# A nanobody interface with a fungal NAD(P)-binding protein

The target was an NAD(P)-binding protein from Leotiomycetes.

Target sequence: MASRKLILTISASLHLAGHPISSILSKQWSLAPPELSSRFENIGYQVDPTDPNTVSGLRKVIKERQWDGIIFGWCIRGHVEFTELFEKLVQVAFKELIKNRNGRVEGNEVKVMFCEGPGGLVKAVARNFPGGL

Starting nanobody, numbered sequentially along the chain: QVQLQESGGGSVQAGGSLTLSCAASGYPFSHLTLGWFRQAPGKENEGVAAIGSLESYTTYADSVKGRFTISRDNAKDTVYLRMNSLKPEDTAIYYCASMFGLPLDEEFAAYWGQGTQVTVSS

Predicted complex (target, then binder):
């Protein structure tokens, strides 16, 4: 079986809407065509805006795996009150991705992605990883 | 699980006022972004207003600006929609929702209440 691409989705969905990101991901990918969903493993990082360690927690998660893509979810980007938190999350993610590029094969760079809402998660992945039917 | 219960609906004459309440349970209320949607007979669902965890961050549909006010009381785990200068076209079932953000699109609603009827007669 071909290796699956590993995608990290960063979201504050539990804190803001009471809805765990893992449940959103499970539902959205279950609606995707099997030929698409079989190519990806999409793991969520649950941002908690009230936790002073939430940014360092993201850094740890990024360092633990070789990610093929990162999605910044709408729950943080779409809330102006979290502008400074969003900036910190982006800075940490990019800093860790830059550190890890020395082991990357040419043409296999980490894709940084955004979605406009829950229904955009699969589409964001599809447009950044073309090649399936 | 977030659970939402609306109340305060009813019948009122045009030009009147009503205040809707939505009690939330099952998750720390002070964290939630909450909003109101409505569906009139024969019409699509419409976002009305939303309020972030910081009360200064609110959004209103153009059709209700200046007439409706969304507010929250974190001590009572309740969000309110104060509706003034009501018009017959405000007649709808009003739904409370927990939200992924402030945009008044149904896609941003996560959990829904059961709805409360508002009827505005001329």
């Amino acid at each position: 079986m071909a290796s699956r691409k590993l995608i990290l989705t960063i979201s504050a969905s539990l804190h803001l809407a009471g809805h765990p990101i893992s449940s959103i991901l499970s539902k959205q990918w279950s609606l995707a065509p099997p030929e698409l969903s079989s190519r990806f493993e999409n793991i969520g990082y649950q941002v908690d805006p009230t936790d002073p360690n939430t940014v360092s927690g993201l850094r740890k998660v990024i360092k633990e795996r070789q990610w093929d893509g990162i999605i910044f979810g709408w729950c943080i980007r779409g809330h102006v009150e979290f502008t400074e938190l969003f900036e910190k999350l982006v800075q940490v993610a990019f800093k860790e991705l830059i550190k890890n590029r020395n082991g990357r094969v040419e043409g296999n760079e980490v894709k940084v992605m955004f979605c406009e809402g829950p229904g955009g998660l699969v589409k964001a992945v599809a447009r950044n990883f073309p090649g399936g039917l | 699980q977030v659970q939402l219960q609306e109340s305060g609906g009813g019948s009122v004459q045009a030009g009147g006022s009503l205040t809707l309440s939505c009690a939330a349970s099952g998750y720390p209320f002070s964290h939630l972004t909450l909003g109101w949607f409505r569906q009139a007979p024969g019409k699509e669902n419409e976002g009305v207003a939303a309020i972030g965890s910081l009360e200064s961050y609110t959004t209103y549909a153009d059709s209700v600006k200046g007439r409706f006010t969304i507010s929250r009381d974190n001590a009572k785990d309740t969000v309110y929609l104060r509706m003034n200068s009501l018009k017959p076209e405000d007649t709808a079932i009003y739904y409370c929702a927990s939200m992924f953000g402030l945009p008044l699109d149904e896609e941003f609603a996560a959990y829904w209440g059961q709805g409360t009827q508002v009827t505005v007669s001329s």

All structures and binding outcomes here were predicted by computation, and none was measured in an experiment.

## CDR1 and CDR3 along the target's L14–H19 stretch

Round 1 introduced Y27H+G101R, which scored above the starting design and became the baseline. In CDR1, the smaller H27 ring kept tyrosine's hydrogen bonds to the backbone of target L14 and H15, although it no longer packed against H15. In CDR3, G101 had only grazed target H79, whereas R101 lay against target W74 and G78. That added packing may have outweighed repulsion from the nearby target R77, but neither replacement was tested alone.

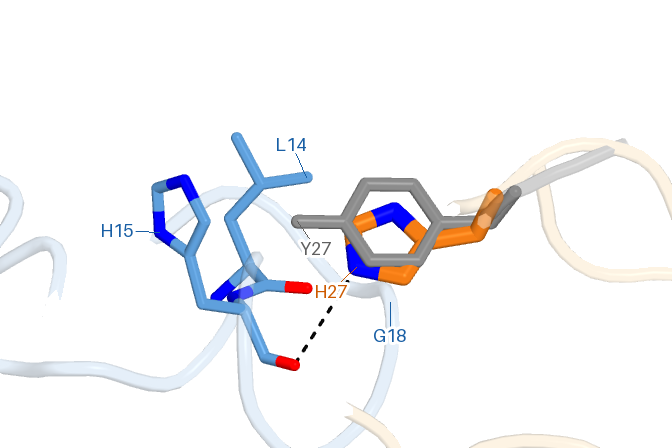
Y27H beside target L14, H15 and G18, with the old side chain in gray, the new one in orange and target residues in blue. Each close-up shows one of several predicted models, with close polar atoms joined by dashes; the discussion ignores those that don't recur across predictions.

In round 2, T33Y+S98M was strongly disfavored by the calculation. In the baseline, T33 of CDR1 paired its backbone with target L16 and hydrogen-bonded to target H79, while S98 of CDR3 bonded to the backbone of target A17. The variant could not be placed reliably on the target, perhaps because larger side chains fitted poorly where these small hydroxyl-bearing ones had sat.

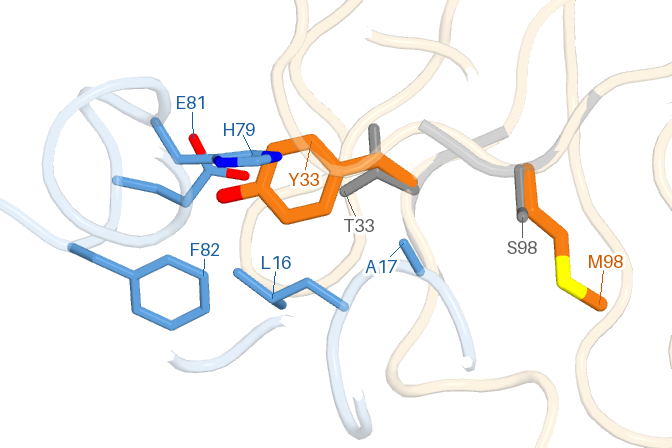
T33Y+S98M laid onto the baseline pose, near target L16, A17, H79, E81 and F82.

H31T+Y111F, in round 3, was predicted to boost binding greatly and became the new baseline. In CDR1, H31 had rested against target H15 and T50; T31 stayed against H15 and added a hydrogen bond to its backbone. In CDR3, F111 covered target G18 and H19 just as tyrosine had, so that contact needed no hydroxyl. The new hydrogen bond was a plausible source of the gain, though binder H27 lost its own bond to the same target residue.

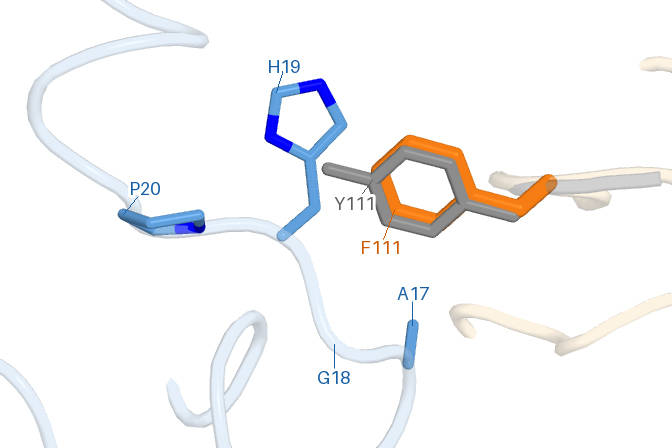
Y111F beside target A17, G18, H19 and P20.

Round 4 tried L32V+Y57A, which scored below the baseline. In CDR1, V32 kept leucine's contact with target A17, reached L16 and made a backbone hydrogen bond with H15. In CDR2, Y57 had covered target V80 and E81, but alanine reached only E81. Losing the ring's hydrophobic contact with V80 may have cost more than CDR1 gained.

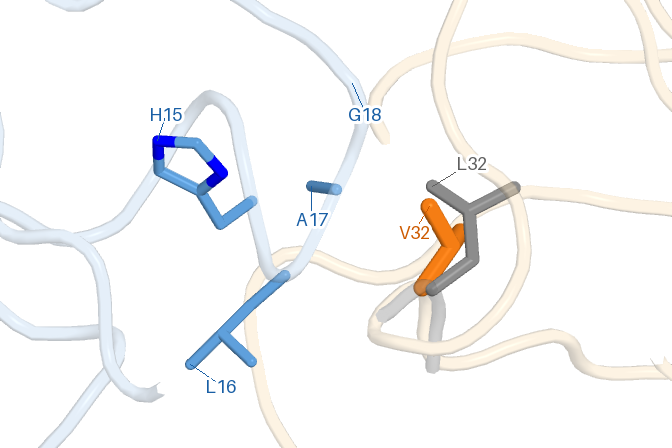
L32V beside target H15, L16, A17 and G18.

The calculation strongly disfavored L32Y+F100L in round 5. F100 of CDR3 had occupied a pocket lined by target S13, A17, H19, I24, W74, C75 and P118, while binder L32 touched target A17. No dependable pose emerged. Leucine may have underfilled the pocket, or tyrosine may have crowded CDR1.

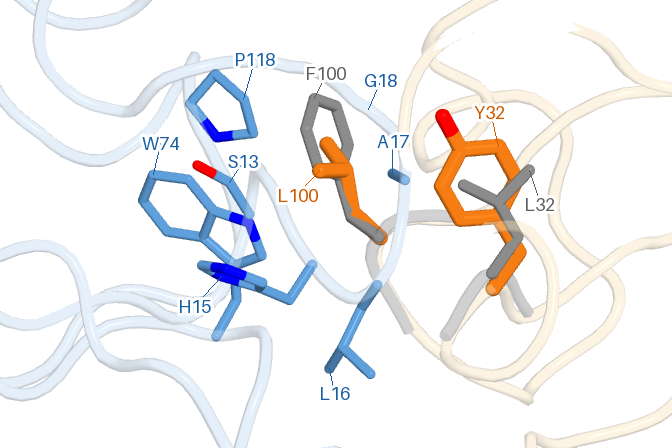
L32Y+F100L among target S13, H15, L16, A17, G18, W74 and P118.

In round 6, T31R+F111Y was predicted to diminish binding. Binder R31 hydrogen-bonded to target H15 and formed a salt bridge with target D48, but gave up threonine's packing on H15 and its bond to that backbone. Binder Y111 still covered target G18 and H19. Either the loss of threonine's close fit or the returning tyrosine hydroxyl could have offset the salt bridge.

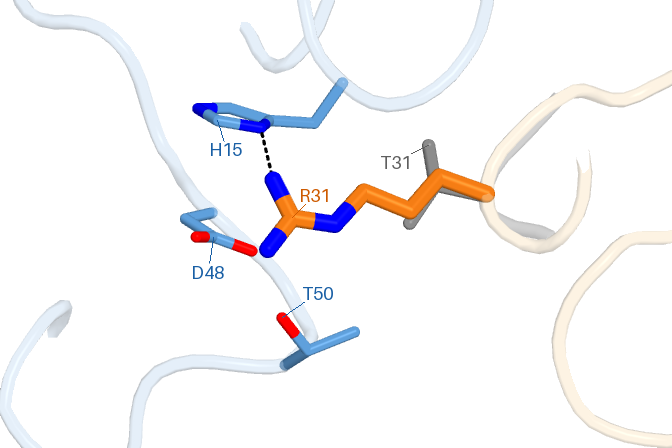
T31R beside target H15, D48 and T50.

## The W74 pocket and its surroundings

Round 7 brought T33Y+F100Y, which scored far below the baseline. Binder Y100 kept the pocket contacts and added hydrogen bonds to target H19 and H79. Binder Y33 held its backbone pairing with target L16, but now packed against H79 and hydrogen-bonded to E81 instead. Meanwhile, binder R101 lost its packing on target G78, and binder L102 lost its backbone bond there. The added bulk seemed to have loosened this part of CDR3.

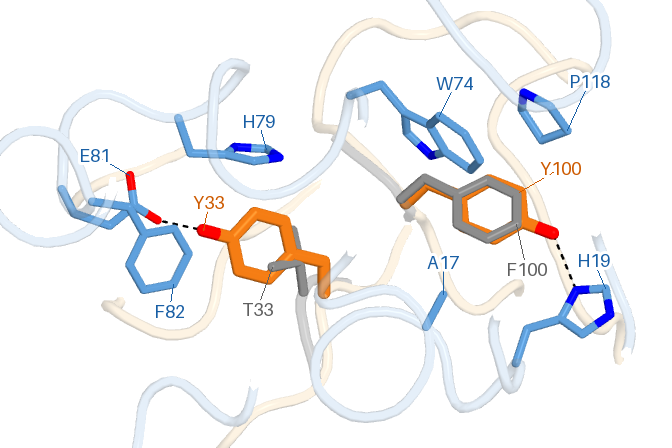
T33Y+F100Y among target A17, H19, W74, H79, E81, F82 and P118.

Y57G+F111Y, in round 8, was predicted to diminish binding sharply. Glycine left binder position 57 without a lasting contact, abandoning target V80 and E81, while binder Y111 remained on target G18 and H19. Together with round 4, this suggested that the CDR2 ring mattered, although glycine's flexibility or the hydroxyl at 111 could also have contributed.

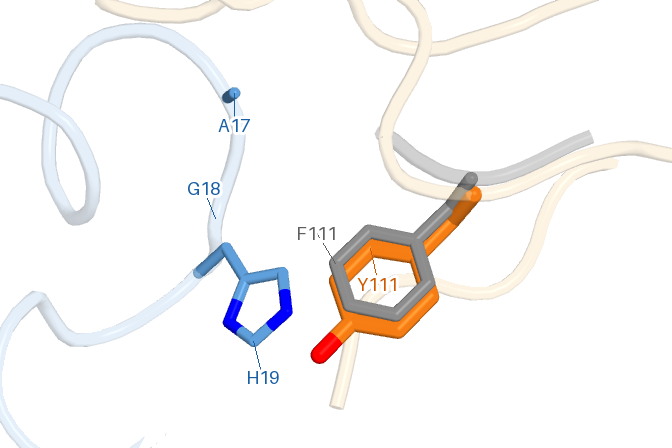
F111Y beside target A17, G18 and H19.

In round 9, H27L+R101S was heavily disfavored by the calculation. Binder L27 still touched target L14 and G18, but its nonpolar side chain could not reproduce histidine's hydrogen bond to the L14 backbone. Binder S101 touched and hydrogen-bonded to target W74, yet fell short of G78, and binder L102 again lost its backbone bond to that glycine. Arginine's length may have helped hold the loop in place.

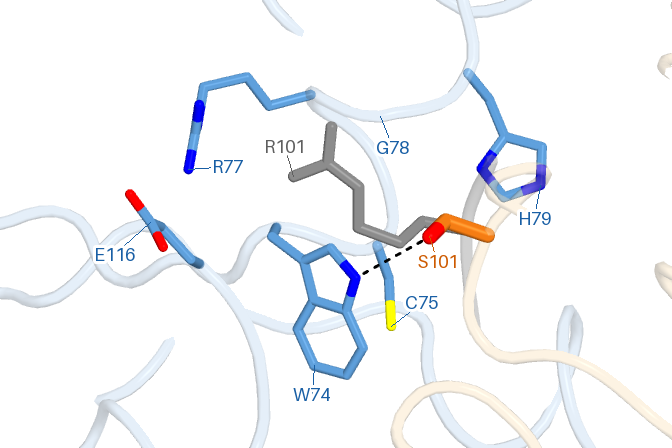
R101S beside target W74, C75, R77, G78, H79 and E116.

Round 10 tested F100R+A110V, and the pair scored far below the baseline. In CDR3, F100 had filled the pocket and A110 had rested on target H19; the variant had no trustworthy placement. Burying a charge among largely nonpolar residues is costly, which made arginine a likely culprit, though the branched valine could also have interfered.

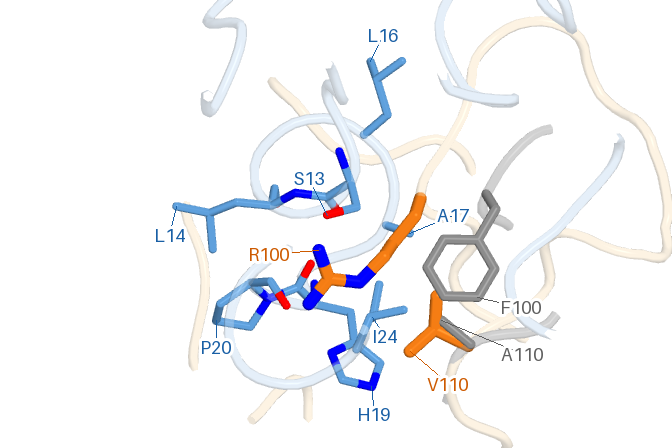
F100R+A110V laid onto the baseline pose, near target S13, L14, L16, A17, H19, P20 and I24.

For L32F+F108I in round 11, the prediction was greatly diminished binding. Binder F32 extended beyond leucine's contact with target A17 onto G18, while binder H27 lost both its contact with G18 and its bond to target L14. In CDR3, position 108 only brushed the target near E116, before and after. The larger ring at 32 may therefore have displaced its CDR1 neighbor.

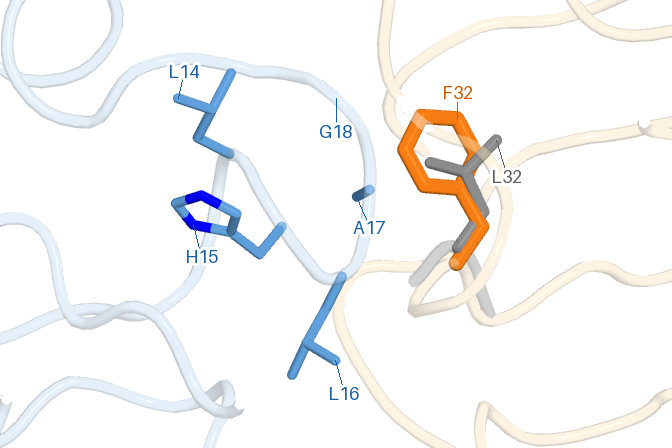
L32F beside target L14, H15, L16, A17 and G18.

## The flanks at target E81 and H19

Round 12 introduced E55R+P103T, which was favored by the calculation and carried forward as the baseline. E55 of CDR2 had skimmed target E81, and R55 made no persistent contact; neither did proline or threonine at 103 in CDR3. Nearby, binder L54 gained packing on target E81, and binder L102 on target H79. Relief of charge repulsion or a freer CDR3 backbone might have helped, but direct contacts did not explain the gain.

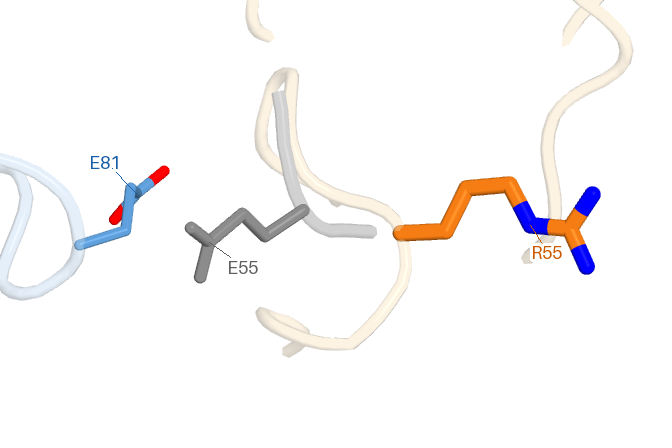
E55R beside target E81.

L102Y+F111M scored far below this baseline in round 13. Binder Y102 kept the backbone bond to target G78 but lost leucine's packing on H79. Binder M111 touched target H19 without covering G18 as the ring had. New contacts from the binder's N terminus to target G18 and P20 apparently did not compensate.

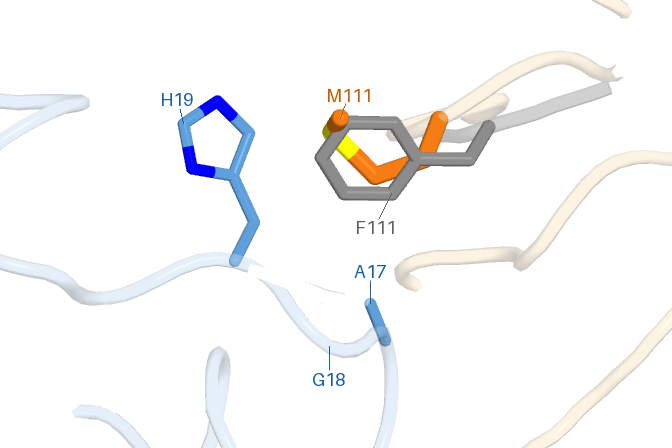
F111M beside target A17, G18 and H19.

In round 14, the calculation strongly disfavored T33L+L54A. Binder L33 retained the backbone pairing with target L16 and touched H79, but could not make threonine's hydrogen bond to it. In CDR2, A54 exchanged packing on target E81 for a hydrogen bond through its own backbone. As in round 7, a larger residue at 33 coincided with binder R101 and L102 losing their hold on target G78, suggesting that bulk here disturbed CDR3.

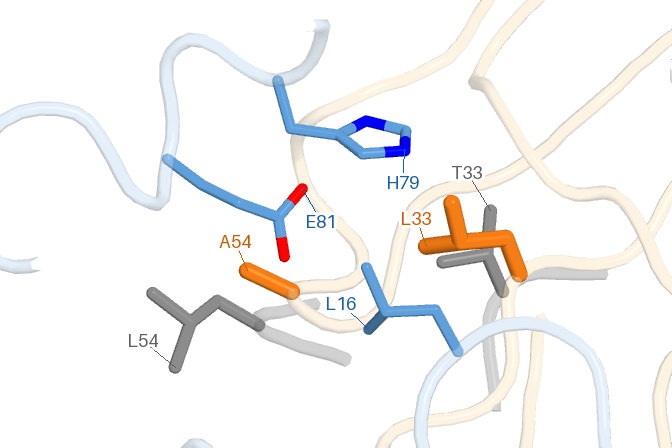
T33L+L54A beside target L16, H79 and E81.

## CDR3 between target H19 and H79

Round 15 paired L102I+F111L and was predicted to diminish binding greatly. Binder I102 preserved leucine's contacts with target G78 and H79. Binder L111, however, lost target H19 and only grazed A17 and G18, while binder H27 also came off G18. As with methionine, an aliphatic side chain at 111 seemed a poor substitute for a flat ring.

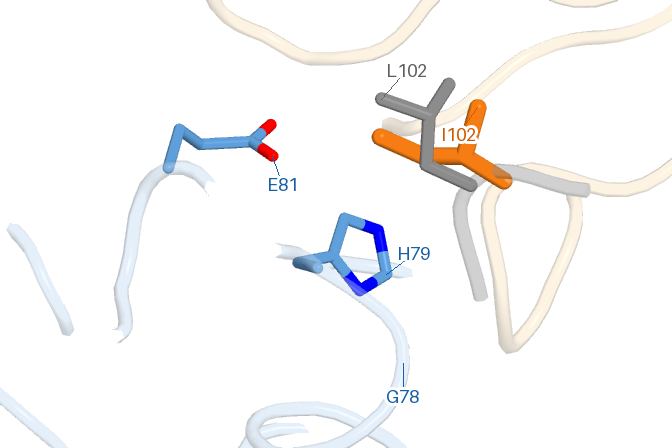
L102I beside target G78, H79 and E81.

F100N+F111Q, in round 16, scored far below the baseline. Polar amides replaced the binder rings that had filled the pocket and covered target G18 and H19, and no reliable complex was obtained. The likely cause was lost hydrophobic packing, though the two positions could not be separated.

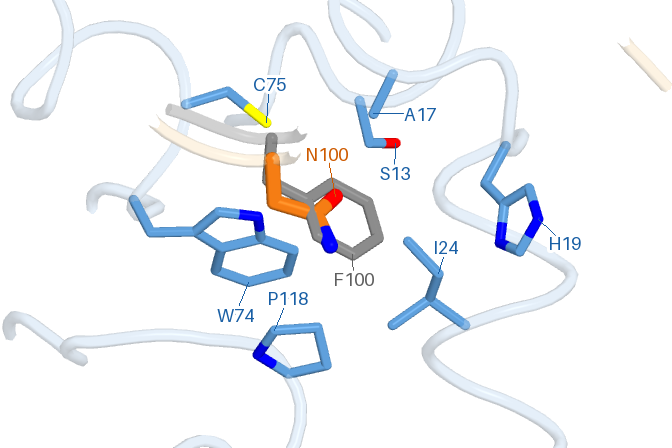
F100N among target S13, A17, H19, I24, W74, C75 and P118.

In round 17, T33V+A110L was strongly disfavored by the calculation. The pose was too uncertain for new contacts to be read. Valine matches threonine in size but lacks the hydroxyl suited to bonding with target H79, and leucine may have been too large for alanine's place against target H19.

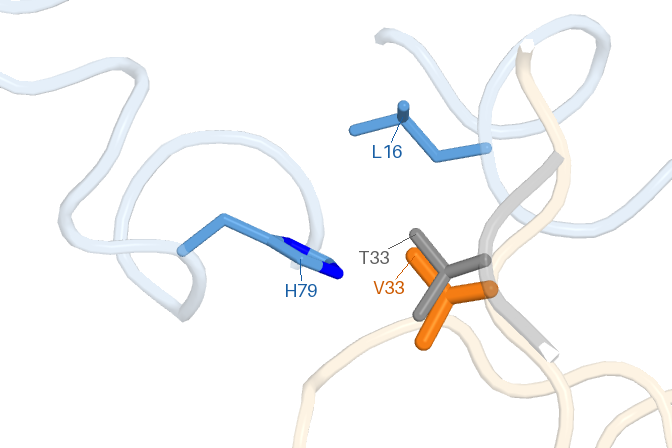
T33V beside target L16 and H79.

Round 18 tried L102Y+A110G, which was predicted to diminish binding sharply. Binder Y102 packed against target H79 and E81 and hydrogen-bonded to E81, but lost the backbone pairing with G78. Binder G110 traded alanine's packing on target H19 for a hydrogen bond through its backbone. The new polar contacts apparently did not make up for the original fit.

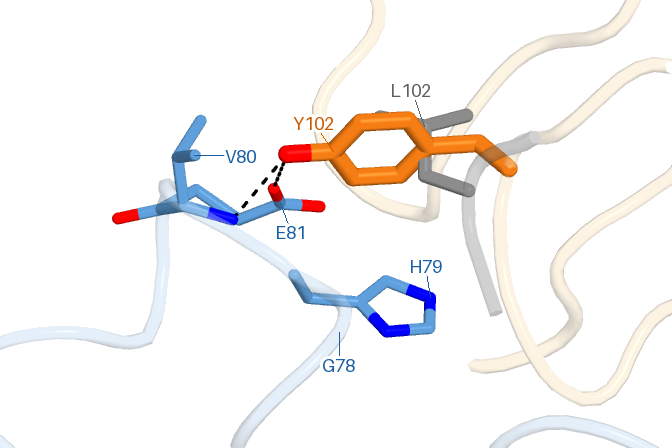
L102Y beside target G78, H79, V80 and E81.

## The whole interface

The best design was the baseline set in round 12, carrying Y27H+H31T+E55R+G101R+P103T+Y111F. It scored far above the starting nanobody, and its interface was predicted with confidence.

Final sequence: QVQLQESGGGSVQAGGSLTLSCAASGHPFSTLTLGWFRQAPGKENEGVAAIGSLRSYTTYADSVKGRFTISRDNAKDTVYLRMNSLKPEDTAIYYCASMFRLTLDEEFAAFWGQGTQVTVSS

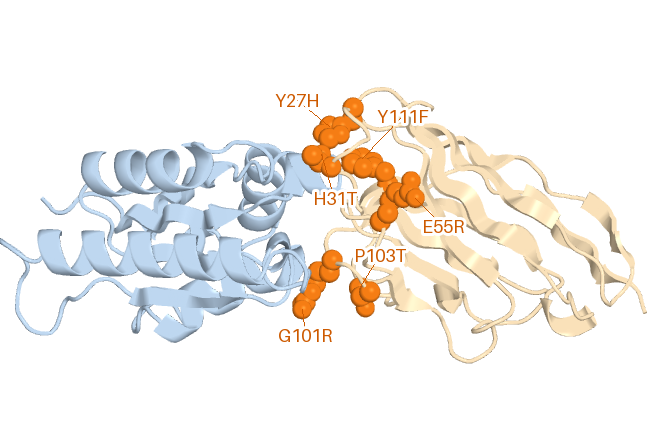
The final complex, with the target in pale blue, the binder in pale orange and side chains that differ from the start as orange spheres.

Because replacements always came in pairs, the preferences at single positions remained inferences. Along the target's L14–H19 stretch, the predictions favored a binder that hydrogen-bonded to the backbone, using histidine at 27, threonine at 31 and serine at 98. They also favored a mid-sized leucine at 32 and a small, polar threonine at 33, which linked target L16 and H79.

For packing, the predictions favored phenylalanine at binder position 100 in the target's W74 pocket, with alanine at 110 and phenylalanine at 111 against target H19. Along target G78–E81, they favored a long arginine at 101, leucines at 102 and 54, and an aromatic ring at 57.

The changes to avoid, by the same predictions, were large rings at binder position 32, bulk or loss of the hydroxyl at 33, anything tried in place of phenylalanine at 100 or alanine at 110, and loss of the rings at 57 and 111. Variants that broke the backbone pairing between binder position 102 and target G78 were consistently disfavored, even when they gained hydrogen bonds elsewhere.